# Fitting a minibinder to NusG, swap by swap

How do you cover a protein surface where oily side chains lie among charged and hydrogen-bonding groups? Burying the oily parts tends to pay, but every polar group taken out of water needs a new partner. That is our problem on NusG, the bacterial transcription termination/antitermination protein.

Here is the target: MAEANWYVVHTYSGYENKVKANIEKTIENRNLQEEILEVRVPMQDVMEMKNGVRKTVQKKMFPGYVLINMVMNDDTWYVVRNTRGVTGFVGPGSKPVPLTEAEMKPLGIKVDNITIDFNEGDTIVVVAGAWKNTVGVVQRIDFGKQAVTINVDMFGRDTPVEISFAEVRKFN

And here is our starting minibinder, 84 residues long: SPDPDAVYRYVMKQKAVDKDGKVLEEKEFEIELPPGENPYDPENLLKMMMQMRIAALIFRDQGQRKYGPDASVEVVEIYVERIN

Computed backbone of the complex, before any changes:
Amino acid sequence: MAEANWYVVHTYSGYENKVKANIEKTIENRNLQEEILEVRVPMQDVMEMKNGVRKTVQKKMFPGYVLINMVMNDDTWYVVRNTRGVTGFVGPGSKPVPLTEAEMKPLGIKVDNITIDFNEGDTIVVVAGAWKNTVGVVQRIDFGKQAVTINVDMFGRDTPVEISFAEVRKFN
Amino acid sequence: SPDPDAVYRYVMKQKAVDKDGKVLEEKEFEIELPPGENPYDPENLLKMMMQMRIAALIFRDQGQRKYGPDASVEVVEIYVERIN
């Protein structure tokens, strides 16, 4: 069976919902439910203060863009491309770029871009968990695990323990 | 126990550059979590990474439409912060 993928499609600003509706109608009219599976206009909820009242409003996450889950072939490409308000697929040289989960590797939280207020050699205090109220010197920071290693005195021996970033603060 | 009122957001700072690396434009993309959600939960990190890849593709598309096909995008920084 042919595999569907997510694709990013550019539209004129303000046409996102019209494009969605028109593609959905075409799916129904041409019985393409097995080939064009879903059209999505991504939205996010944001909190705004309006006249002193907190109000949740929905805003388009990507104005001028829609996401389409579809099997890519000449017929489905033409349906999407010929929809009024669509300017084309997003990708290098205007070639559609599939967004499969296999291709959506984590961006990674770069070590240099993660902000914490302590470094190796700093003194920290554990503020939660099994080691709460322990004070220790940072031996190692693992940004991938989001954890710090400190030595804890156990029966006269320094024993390394690994503690989550969320459970520590810099000791003043 | 996590603070049920804490609101965190992820921020990705990006820049569009020309073929010589000259900065053409800078832009931020933000994802706000619901109150009480842990930004370091693996499920939330995976969702954030997927949305940030989409945002990067879109910013690249916008940059190429505005500045030409030789424009590219670089991620400057990704971080998480509490906003309340």

Every verdict on binding comes from scoring the interface of a predicted structure, so neither structures nor outcomes are measured.

At the outset, the binder's first helix makes most of the contact, lying against target residues including Phe62, Tyr65 and Met104. We build each design from the best design so far and compare the two. All swaps are in the binder.

## p.Asp61Ile

We begin on that helix, where Asp61 hydrogen-bonds to the target's Tyr65 and rests against both Tyr65 and Val90. With isoleucine here, the design comes out far behind in the prediction. It has no reliable pose to inspect, but isoleucine cannot make that side-chain hydrogen bond, which is a plausible cost.

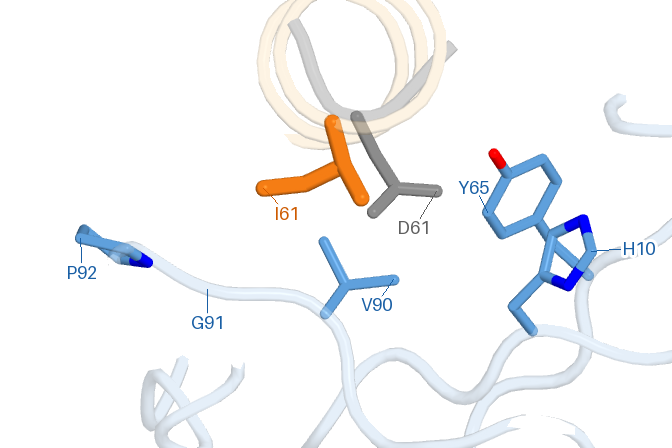
Here p.Asp61Ile is laid onto the earlier pose, with the old side chain gray, the new one orange, and target residues including Tyr65 and Val90 blue. The close-ups each come from a single predicted structure, whose polar contacts are dashed; some don't hold up in repeat predictions, and the text doesn't count them.

## p.Arg65Tyr

One turn along, Arg65 lies against the target's His10. We put in tyrosine, and predicted affinity decreases. The binder's placement is again uncertain, so we can only suppose that a rigid ring suits this spot less than a flexible, charged chain.

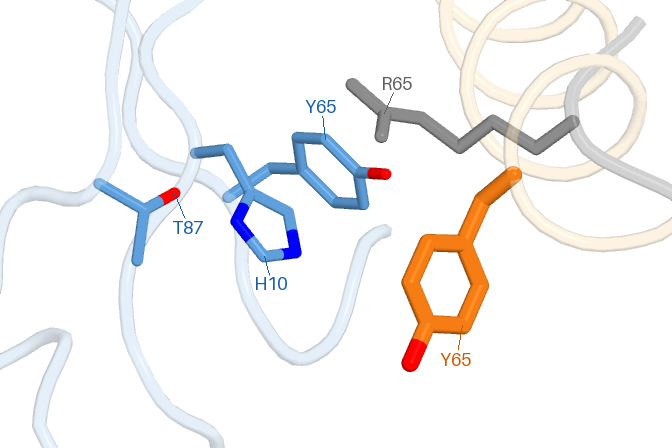
The swap p.Arg65Tyr is shown with target His10, Tyr65 and Thr87.

## p.Leu45Tyr + p.Arg65Leu + p.Ile78Asn

On the helix, Leu45 has no consistent partner and Arg65 meets target His10. On the third strand, Ile78 grazes target Asn113 and Ile114. Changed together, they leave the design behind in the prediction. With no trustworthy pose and several swaps, we cannot assign blame, and we keep the starting design.

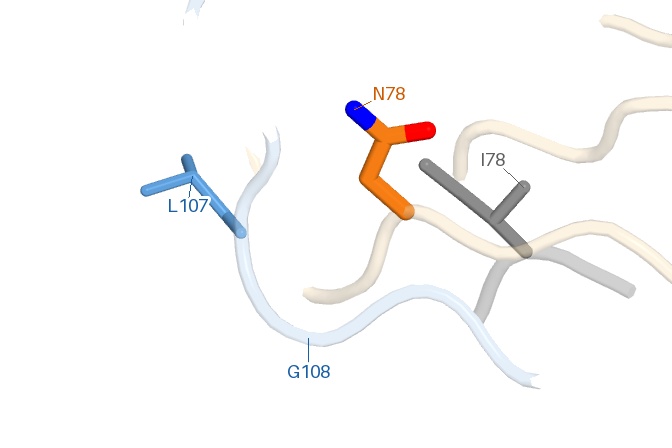
We see p.Ile78Asn beside target Leu107 and Gly108.

## p.Met49Lys

Met49, also on the helix, only brushes the target's Leu107. When it becomes lysine, predicted affinity increases greatly.

The binder shifts, and Lys49 settles against target Val111. Elsewhere, binder Tyr8 gains contact with target Ala166 and a hydrogen bond to target Glu167, while binder Arg53 forms a salt bridge with target Glu101. The benefit may lie in this broader seating more than in the lysine's own contact. We carry Lys49 forward.

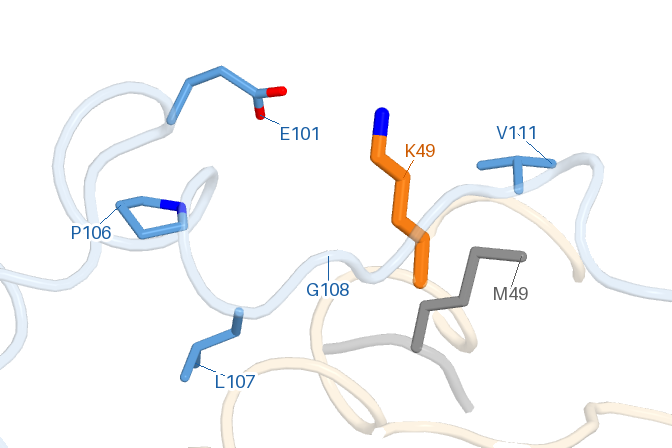
Around p.Met49Lys are target residues including Glu101, Leu107 and Val111.

## p.Met48Gly + p.Leu57Gly + p.Glu81Asp

In the new pose, helix residue Met48 touches target Ile114, and Leu57 sits against target Val8, Val90 and Met104. Glu81, on the third strand, pairs its charge with target Arg169. Shortening all three puts the design far behind in the prediction.

Gly48 and Asp81 hold no lasting contacts, Gly57 merely skims target Val90, Pro98 and Leu99, and the binder moves. Glycine both removes packing surface and destabilizes helices, but the lost salt bridge could matter too.

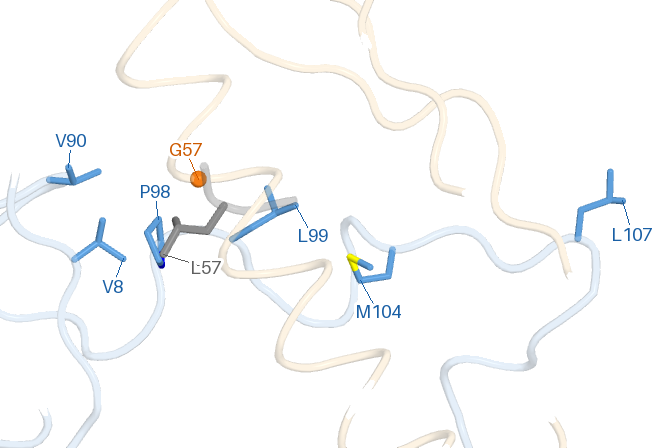
This view shows p.Leu57Gly among target residues including Val8, Val90 and Met104.

## p.Leu45Pro

Leu45 now makes glancing contact with the target's Ile114. With proline in its place, predicted affinity decreases sharply. Pro45 finds no steady partner, the pose changes, and the contacts recently gained by binder Tyr8 and Arg53 disappear. Proline lacks the backbone hydrogen that a helix uses for bonding, so it probably distorts the scaffold.

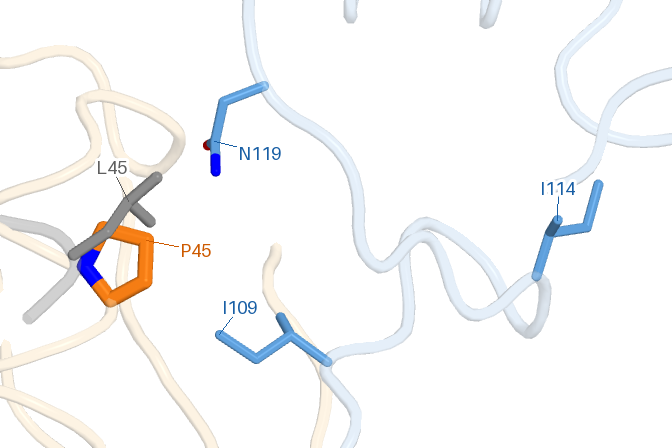
The swap p.Leu45Pro appears with target Ile109, Ile114 and Asn119.

## p.Ile78Trp

In the best design so far, Ile78 leans on target Ile114, and its backbone hydrogen-bonds to that of target Thr115. The tryptophan version comes out behind in the prediction. Trp78 trades both interactions for contact with target Leu107 as the binder shifts, suggesting that the ring is too bulky for the earlier arrangement.

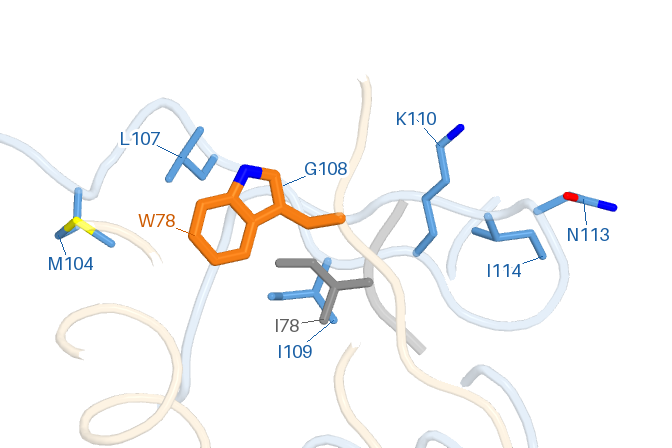
Target residues including Leu107, Ile109 and Ile114 are drawn around p.Ile78Trp.

## p.Asp61Thr

We return to Asp61, still bonded to target Tyr65 and touching target Val90, and try threonine. Predicted affinity decreases by a wide margin.

Thr61 keeps the Val90 contact but hydrogen-bonds to the backbone of target Gly91. Binder Gln62 takes over bonding to Tyr65, and binder Arg65 leaves target His10. Since isoleucine also fares badly, this position may need aspartate's charge and geometry, or may dislike beta-branched residues, which fork close to the backbone and sit awkwardly in helices.

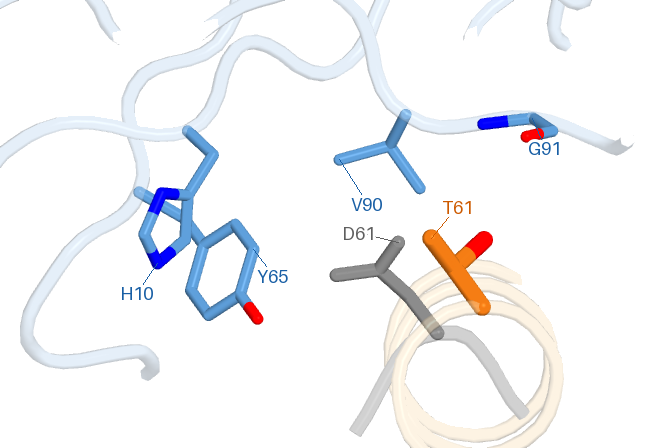
Here is p.Asp61Thr with target His10, Tyr65, Val90 and Gly91.

## p.Ile58Leu

Helix residue Ile58 nestles among the target's Val8, Phe62 and Tyr65. Its isomer leucine comes out behind in the prediction. Leu58 touches the same residues, but the pose shifts: binder Ile54 loses target Leu67, binder Ala55 loses target Phe62, and the salt bridge to target Glu101 breaks. Apparently shape matters here as well as oiliness.

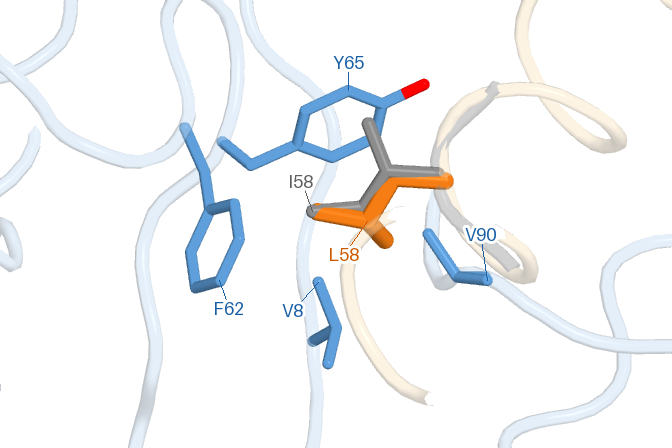
With the old binder laid onto the new pose, p.Ile58Leu appears beside target Val8, Phe62, Tyr65 and Val90.

## p.Glu30Thr

On the second strand, Glu30 hydrogen-bonds through its backbone to the target's Gln44. We swap in threonine, and the design comes out ahead in the prediction. The same bond remains, so contacts do not explain the gain. Perhaps threonine's preference for strands steadies this segment. Thr30 joins Lys49 in the best design so far.

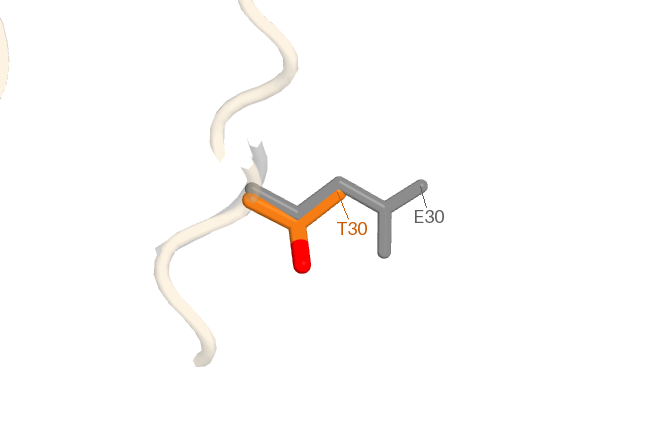
The swap p.Glu30Thr is shown with no target residue near enough to draw.

## p.Glu32Gln + p.Tyr40Phe + p.Gln51Glu

Further along that strand, Glu32 touches target Val46 and Met47, with hydrogen bonds to target Gln44 and the Met47 backbone. Loop residue Tyr40 meets target Gln146, and helix residue Gln51 meets target Met61. With these swaps together, predicted affinity increases.

Gln32 keeps the hydrogen bonds and the Val46 contact, and Glu51 stays on Met61. Phe40 now reaches target Ile114, Phe165 and Ala166 as well as Gln146, while binder Ile78 adds a backbone hydrogen bond to target Thr115. Losing the hydroxyl may let the ring settle among nonpolar neighbours, though no design isolates that swap. We carry all three forward.

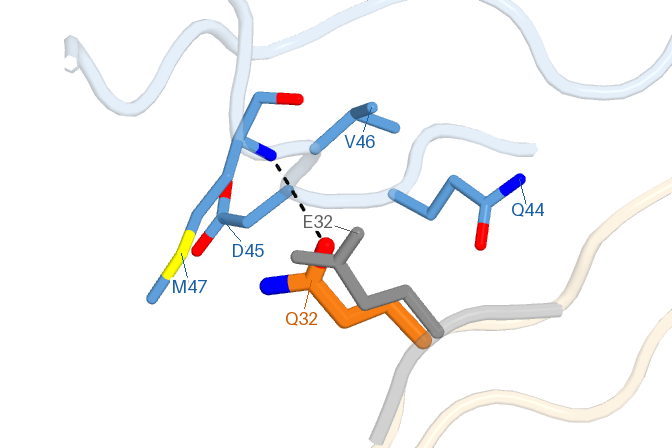
We see p.Glu32Gln alongside target Gln44, Asp45, Val46 and Met47.

## p.Met48Val

Back on the helix, Met48 rests on target Ile114. Valine leaves predicted affinity about the same. Val48 loses the contact, but binder Lys49 picks it up, and binder Val80 gains backbone bonds to target Thr115 and Asp117. Gains and losses may cancel, and we keep methionine.

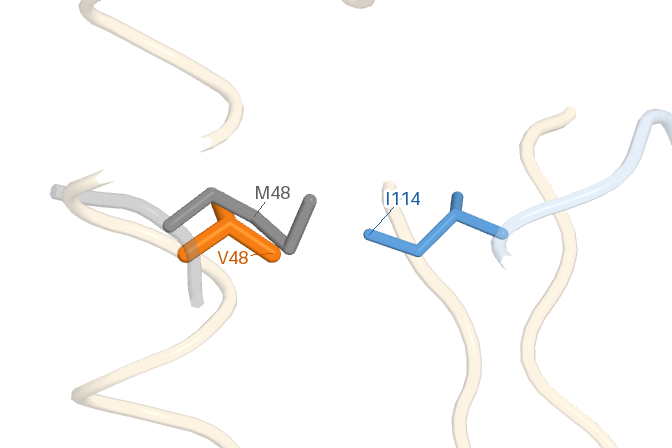
This close-up shows p.Met48Val and target Ile114.

## p.Tyr79Phe

Tyr79, on the third strand, lightly touches target Ile114 and Thr115. Phenylalanine comes out level in the prediction. It makes the same faint contacts, so the hydroxyl seems to contribute little. Tyrosine stays.

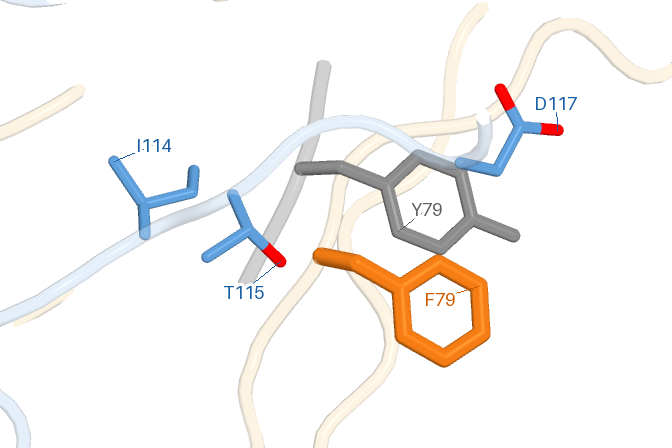
Target Ile114, Thr115 and Asp117 accompany p.Tyr79Phe.

## p.Val80Ala

Next door, Val80 just reaches target Ile114. Trim it to alanine, and predicted affinity decreases steeply.

The binder repositions, with Ala80 bonding backbone to backbone with target Ile141 and touching target Phe143. Binder Val7, Tyr10 and Gln32 lose their packing against target Met47, Ile114 and Val46, respectively. Valine favors strands more than alanine does, so it may support the structure that positions those distant residues.

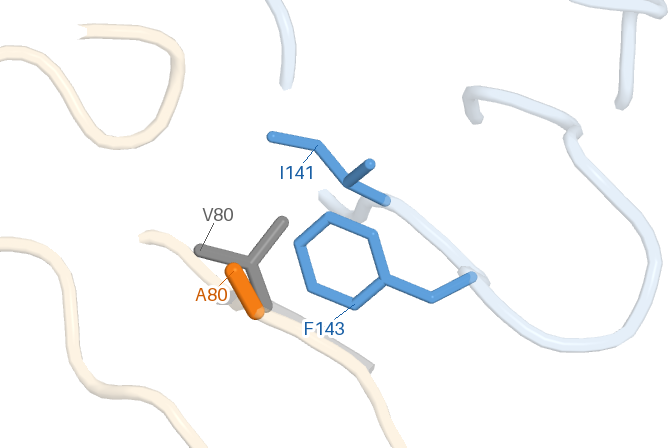
The old binder is laid onto the new pose to show p.Val80Ala with target Ile141 and Phe143.

## p.Tyr10Ile

On the first strand, Tyr10 lies against target Ile114. With isoleucine, the design is neither ahead nor behind in the prediction. Ile10 only grazes that residue and binder Met48 lets go of it, but binder Lys49 moves in, possibly compensating. We retain Tyr10.

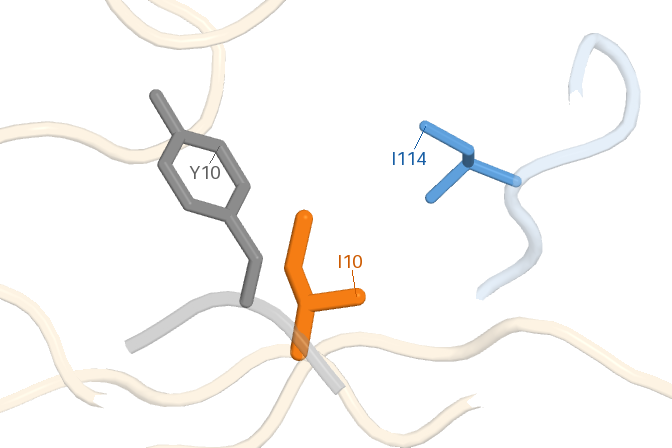
Here p.Tyr10Ile is drawn with target Ile114.

## p.Thr30Lys

Thr30 holds its backbone hydrogen bond to target Gln44. Changing it to lysine puts the design behind in the prediction. That bond goes, and despite new contacts elsewhere, binder Gln32 loses its hold on target Val46 and Met47. Threonine thus outperforms long side chains of either charge, which fits the idea that it steadies the strand.

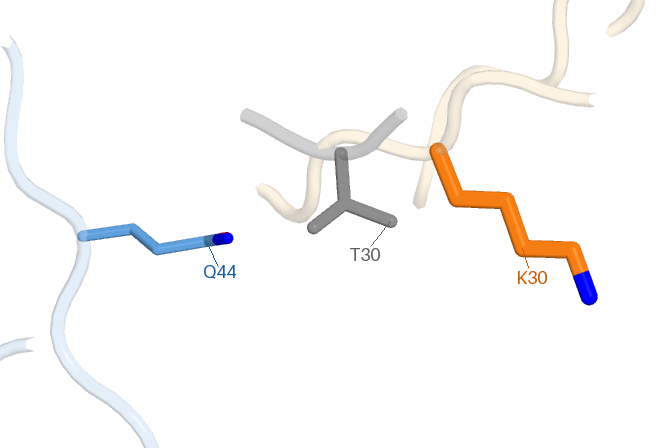
The swap p.Thr30Lys is seen near target Gln44.

## p.Glu51Ile

Helix residue Glu51 rests against target Met61. We try isoleucine, and predicted affinity is essentially unchanged. Ile51 only brushes target Met61 and Phe62, while other contacts come and go. A more oily side chain seems to buy nothing here, so Glu51 remains.

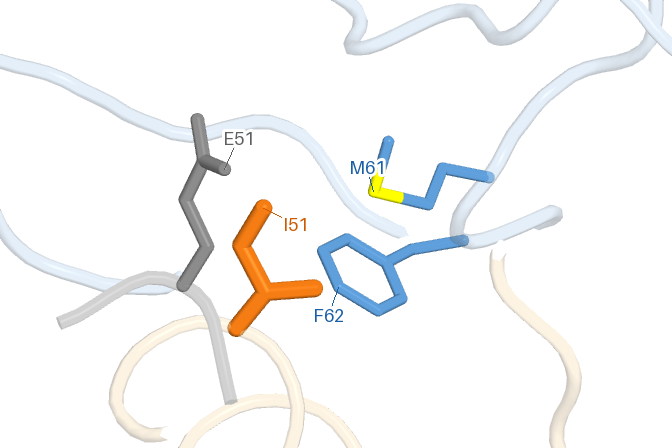
We see p.Glu51Ile with target Met61 and Phe62.

## p.Glu30Thr + p.Glu32Gln + p.Tyr40Phe + p.Met49Lys + p.Gln51Glu

These retained swaps make the best design overall, which comes out far ahead of the start in the prediction and has a confidently modelled interface.

Its sequence is: SPDPDAVYRYVMKQKAVDKDGKVLEEKEFTIQLPPGENPFDPENLLKMKMEMRIAALIFRDQGQRKYGPDASVEVVEIYVERIN

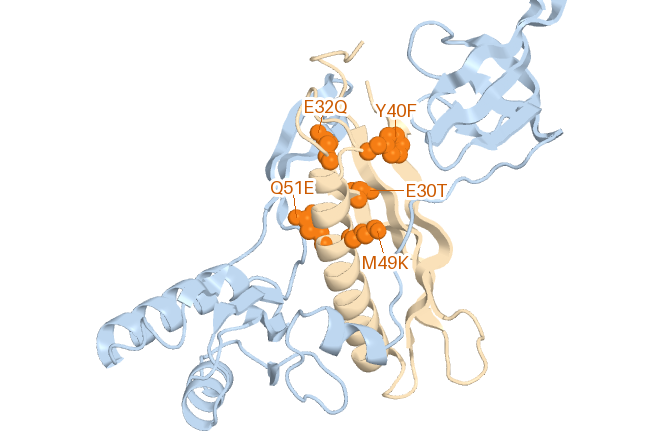
The whole complex shows the target in pale blue, the binder in pale orange, and side chains that differ from the start as orange spheres.

So what does NusG want from a binder? The predictions favor a helix whose nonpolar Ile54, Leu57 and Ile58 cover the target patch around Val8, Phe62 and Val90, with isoleucine preferred over leucine at 58. Beside them, they favor binder Asp61 facing target Tyr65, and binder Arg65 reaching target His10 and Thr87.

Around this core, they favor a binder strand carrying Thr30 and Gln32 along target Gln44 to Met47, and binder Phe40 and Ile78 near target Ile114 and Thr115, although Gln32 and Phe40 are tested only as part of a group. Lysine is strongly preferred to methionine at binder position 49, even though it has no steady contact in the final model. Binder positions 10, 48, 51 and 79 tolerate the single swaps tried.

On the binder, the predictions argue against proline and probably glycine in the helix, isoleucine or threonine at 61, a bulky ring at 65 or 78, a long charged chain at 30, and trimming Val80, however little of the target it touches.